The binder covered a surface of gamma-glutamylcyclotransferase, an enzyme from Pseudomonadota, made up of two helical stretches and the loops around them. One stretch was rich in arginine, while the other presented a tyrosine and led into a loop carrying an exposed histidine.

Target sequence: MAQHLFVYGTLMSGAGHRMGARLQREARLVGLARIKGRLYDLGAYPALVETGPADGDVHGEVFELIDPSRSLRWLDAYEGIVPGREAHSEYARVERTVRLEDGRELTAWVYIYRAPVHGRPIIESGRWLSRPRFQSIHRRGGVQSQPS

The starting design, a 93-residue helical minibinder: MSERDEEEVEREFERMLRDFQSYFESQLRELEDTDDEDEIDNAVDFLLESLNEYARDFDEEFSKVSESVREELRQQFFELRRDMRDALDDALQ

Backbone model:
């Protein structure tokens, strides 16, 4: 069983959410990493989907879990995984190879999205924390409202 | 199952989801006054497990409605879960 977890959304150390802070209390941040996939914007959180060999990079963080059995239980609940009910589980937890910035590869748990993503925007950068958001719209509105 | 019976199942399910949403959100508001991290963690775990419990017996509970209705109910449940996760992420910074 892998002792590492790759996170790419609301659980990242920079996301500023309680569940990410809880993860930081229960795990050691190993470093920045990437995985092949496609990142969709669900509004409040992202969806990592695997579509094929031409997938780009999705950027995130690797944590080493101090007690994987304990942490994965609440992580699974947070990610909407219901044991034995795959069709009703929003994500699936799988083992994947991820690449750290220093070049190391390691096997980590990853939450892969299994529900439909039809019509959802793609985050082309593969970076949840850098995605275009509400602030970009406000800046454009301000510029348009100040003609000279 | 008749079309009329399926519409009643849909309405009951929607009402259950709205009631749970109100409950979930009220519990999050109460936790904003709580400063014990273990108490908050335990309460959040209970709320998330309760939310996910709707999925545990879903297929058995709705075995007599059409597949199109089951899919619609499933999508309503996914929407609720996404909304509740958003509320959780926003409320307990």

The binder's second helix ran from the target's R18, R22 and R25 across Y78 to H88, and its third helix returned past Y45 toward H17. All structures and binding effects described here were predicted by a model, and experiments might show otherwise. Each mutant carried one swap and was compared with the incumbent, the best design up to that point.

The swap F78→E altered a phenylalanine in the binder's third helix that lay against target H88. The mutant scored far below the incumbent. The glutamate found no lasting partner, the binder shifted on the target, and binder A55 and F58 also came away from H88. The aromatic ring probably helped seat the histidine between the two helices, which a smaller, charged side chain could not do.

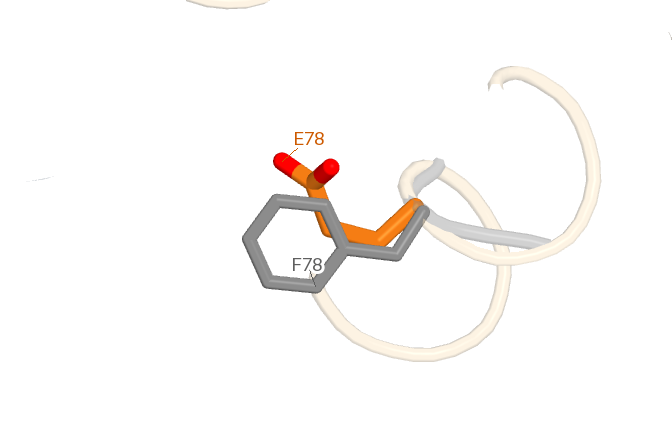
The F78→E site with the old binder laid onto the new pose, the old side chain gray and the new one orange; target residues, blue in close-ups, are too distant to appear here. Throughout, dashed lines are the polar contacts of just the one model drawn; the text goes by what most predictions agree on, which may be fewer bonds.

Farther along that helix, D89→M replaced an aspartate that touched target H17 and Y78 and formed hydrogen bonds with both. A much weaker binder was expected. The methionine rested on target H17 and M19 without those bonds, and nearby binder R85 lost its polar links to target T10, Y78 and E79. The aspartate may have organized this polar network, a role that nonpolar contact did not replace.

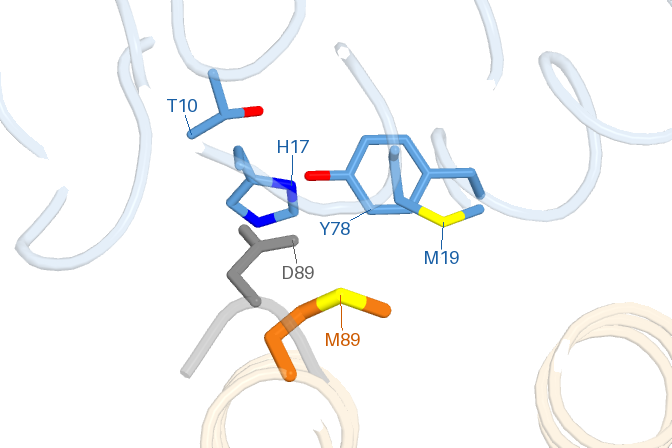
D89→M, with target T10, H17, M19 and Y78.

Binder R74, also in the third helix, leaned on target H88 and formed a hydrogen bond with it. With R74→E, the design scored below the incumbent. The glutamate only grazed the histidine, while binder N52 and A55 lost their packing on target V82, and A55 on H88 too. The shorter, acidic side chain seemed to leave this end of the interface less snug.

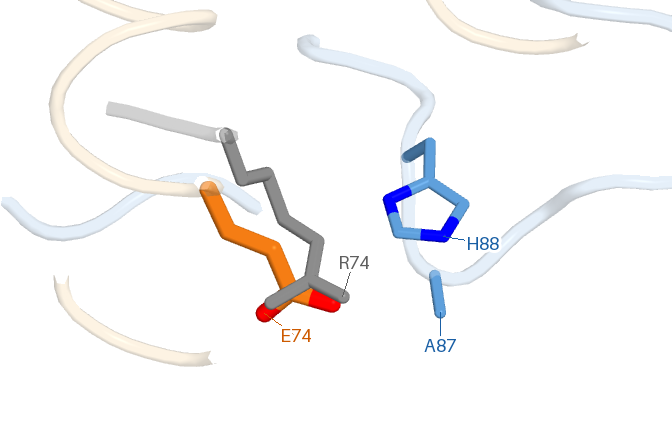
R74→E, with target A87 and H88.

In the binder's second helix, N52→A changed an asparagine that was hydrogen-bonded to the backbone of target A77 and sat against target V82. This mutant was expected to be a weaker binder. Alanine hardly reached the valine, and a salt bridge between binder E49 and target R73 disappeared. Having no amide, it could not keep the bond to the target's backbone, which was a likely part of the cost.

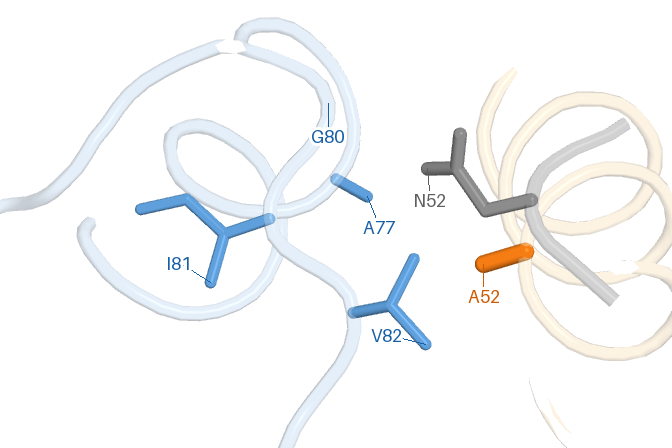
N52→A, with target A77, G80, I81 and V82.

The swap R81→K concerned a third-helix arginine that donated hydrogen bonds to the backbone of target G80 and H88, packed against G80 and paired with target E90. Its mutant scored below the incumbent. Lysine kept the backbone bonds but neither the packing nor the salt bridge. Positive charge alone was apparently insufficient, perhaps because arginine's broad, flat guanidinium group can serve more partners at once.

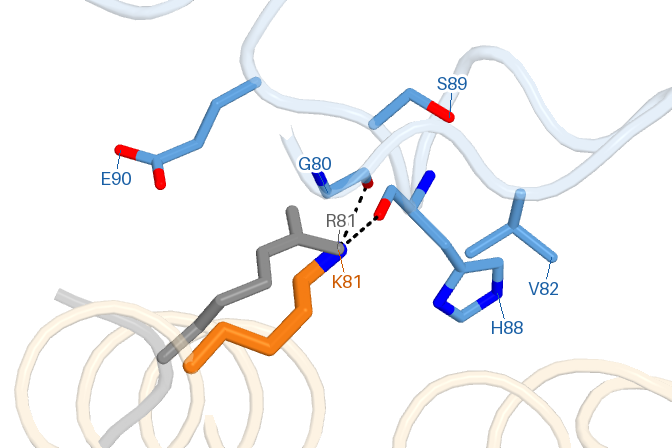
R81→K, with target G80, V82, H88, S89 and E90.

At the binder's C-terminus, Q93→S shortened a glutamine that brushed target G16 and H17. The mutant scored about level with the incumbent, which stayed in place. Serine made similarly faint contact with those residues and with target R18, suggesting that this terminal position contributed little.

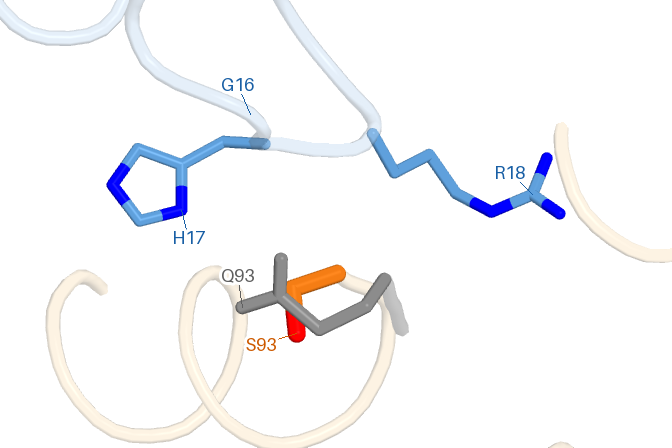
Q93→S, with target G16, H17 and R18.

Next, F77→Y added a hydroxyl to a third-helix ring that made only glancing contact with target H88. Expected binding was essentially unchanged, and the swap was not retained. Tyrosine remained at the fringe of the histidine, where its hydroxyl evidently found no partner on the target.

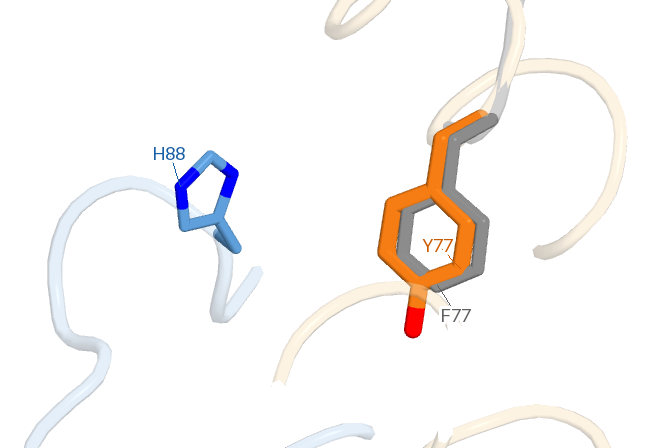
F77→Y, with target H88.

Binder R82, in the third helix, packed on target Y45 and was hydrogen-bonded to target Y113, with its charge close to target R120. The R82→V mutant scored above the incumbent and took its place. Valine kept the contact with Y45 while giving up the hydrogen bond; elsewhere, binder D59 gained a hydrogen bond to target H88 and binder F78 reached target S89. Relief of the repulsion between the two arginines plausibly outweighed the lost bond, with a compact nonpolar group sufficing against the tyrosine ring.

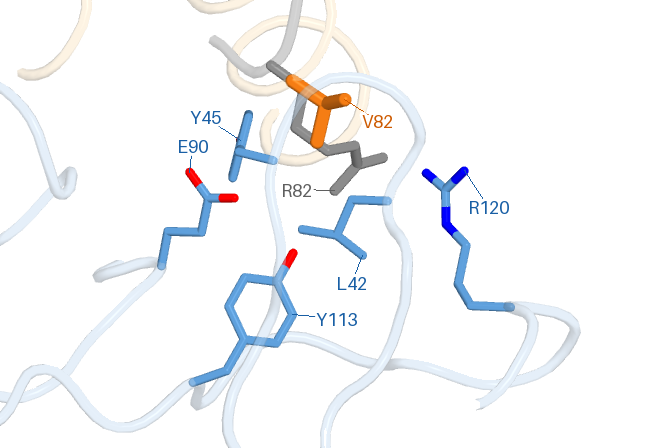
R82→V, with target L42, Y45, E90, Y113 and R120.

With that valine carried forward, L92→F enlarged a leucine in the binder's tail that rested on target R18. The result was expected to be a weaker binder than the new incumbent. Phenylalanine rested on the same arginine, while farther away binder F78 lost its packing on target P116 and binder R81 its packing on target E90. The bulkier ring may have nudged the third helix, although the local contacts offered no clear explanation.

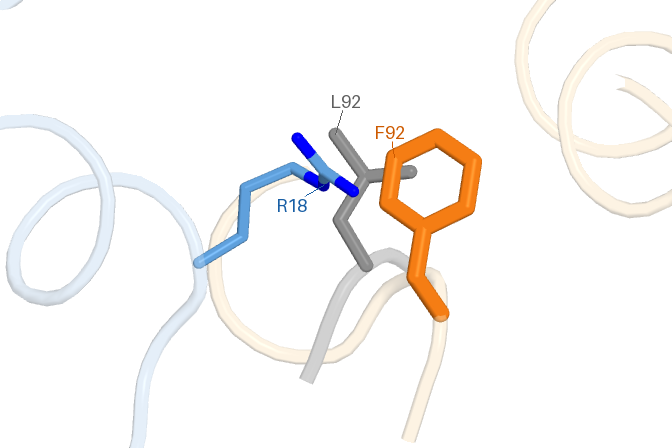
L92→F, with target R18 and the old binder laid onto the new pose.

The swap F58→H exchanged one ring for another in the second helix, where binder F58 packed against target H88. This design scored far below the incumbent. The new histidine held no stable contact with the target, and the hydrogen bonds from binder D59 and R74 to H88 were also lost. A smaller, more polar ring was probably a poor substitute for the hydrophobic face that phenylalanine offered the target's histidine.

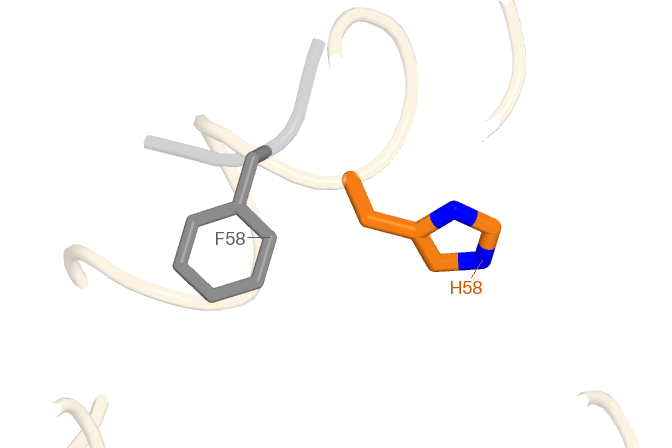
F58→H, with the old binder laid onto the new pose and no target residue near enough to be drawn.

One helical turn earlier, A55→G removed a binder methyl group that touched target V82 and H88. The mutant and the incumbent scored about the same, so alanine remained. Glycine kept only a trace of contact with H88, implying that the methyl group added little despite its place in the interface.

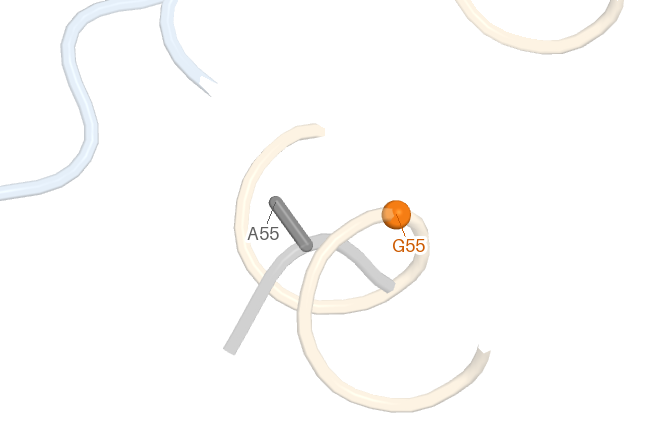
A55→G, with the old binder laid onto the new pose and no target residue within drawing range.

D90→E lengthened an acidic side chain in the binder's third helix that just reached target R140. No appreciable change in binding was expected, and the incumbent stood. The glutamate had no persistent target contact, consistent with a peripheral position where extra reach brought no benefit.

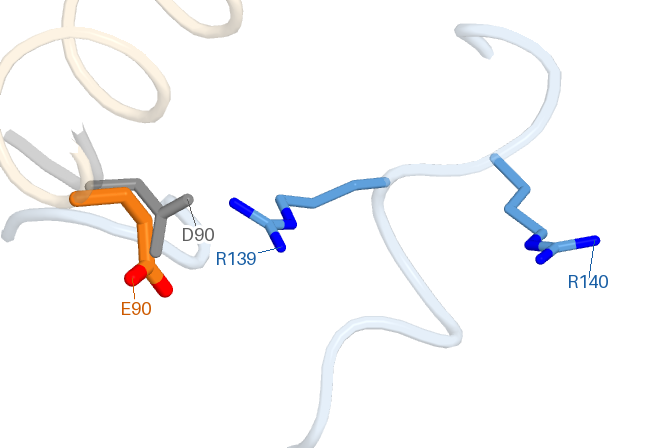
D90→E, with target R139 and R140.

In the same helix, binder R85 packed against target Y45 and Y78, was hydrogen-bonded to target T10 and Y78, and formed a salt bridge with target E79. R85→M scored far below the incumbent. No reliable binding arrangement emerged, so the methionine's contacts could not be assessed. Methionine is long and flexible but lacks charge and hydrogen-bond donors, and the site probably needed these as well as packing.

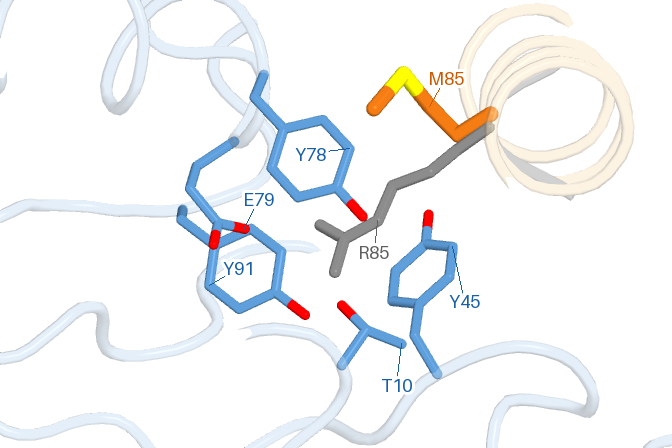
R85→M, with the mutant laid onto the earlier design's pose beside target T10, Y45, Y78, E79 and Y91.

The swap L48→F enlarged a second-helix leucine that lay on target A77 and Y78. The mutant was expected to be a stronger binder and became the incumbent. Phenylalanine packed on Y78 but no longer on A77. The backbone of binder L92 gained a hydrogen bond to target R18, whereas binder D41 lost its salt bridge to that arginine and binder R74 its hydrogen bond to target H88. A broader aromatic surface against the tyrosine was a plausible source of the gain.

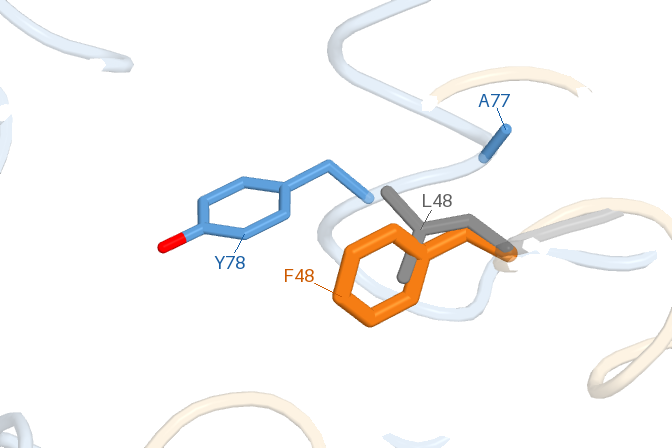
L48→F, with target A77 and Y78.

On that background, R74→Y replaced the binder arginine that now only packed against target H88. The mutant scored below the incumbent. Tyrosine both packed on the histidine and formed a hydrogen bond with it, so its own contacts did not account for the decline. Binder N52 lost its packing on target V82, as it had with R74→E, hinting that either replacement disturbed the neighboring fit.

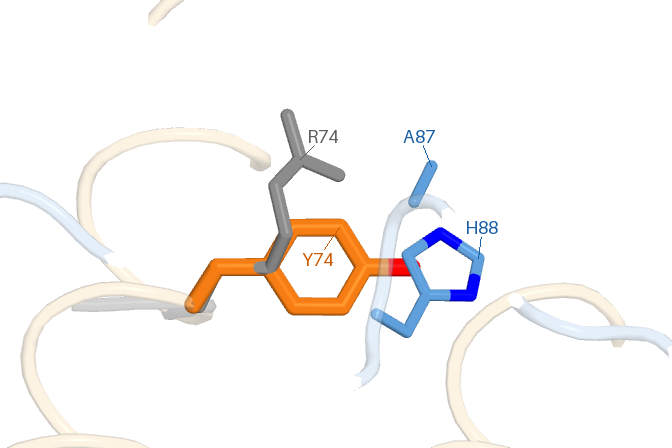
R74→Y, with target A87 and H88.

The best design overall was therefore R82→V + L48→F, which scored above the starting design and had a confidently predicted interface. Each swap had helped when introduced, although the phenylalanine was examined only with the valine already present.

Final sequence: MSERDEEEVEREFERMLRDFQSYFESQLRELEDTDDEDEIDNAVDFLFESLNEYARDFDEEFSKVSESVREELRQQFFELRVDMRDALDDALQ

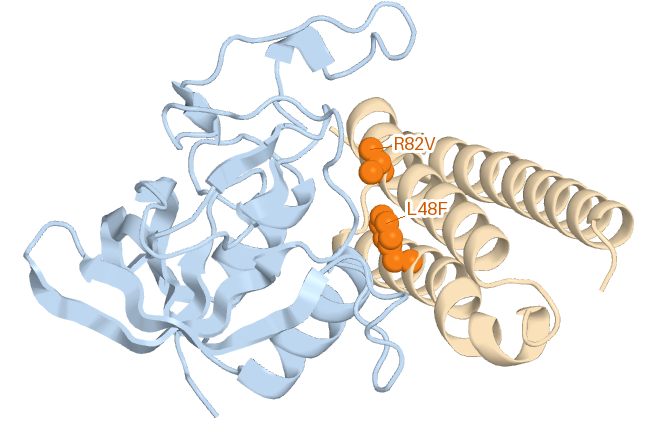
The whole final complex, with the target pale blue, the binder pale orange and the side chains that differ from the start as orange spheres.

The predictions favored a binder that held two regions of this target. Around target H88, they favored phenylalanines at binder positions 58 and 78, arginine at 74, and arginine over lysine at 81, within reach of target E90. Around target Y78, they favored arginine at binder position 85 to pair with target E79, phenylalanine at 48 against the tyrosine, and aspartate at 89 beside target H17. Asparagine at binder position 52 tied into the target's backbone between these regions, and an uncharged valine suited position 82 against target Y45. Binder E37, D41 and D45 complemented target R22 and R25, but were never varied, and positions 55, 77, 90 and 93 tolerated the modest swaps tried.

The predictions argued against placing positive charge near target R120, adding a phenylalanine's bulk at binder position 92, trading the phenylalanines at 58 and 78 for polar groups, or replacing the charged side chains at 85 and 89 with nonpolar ones.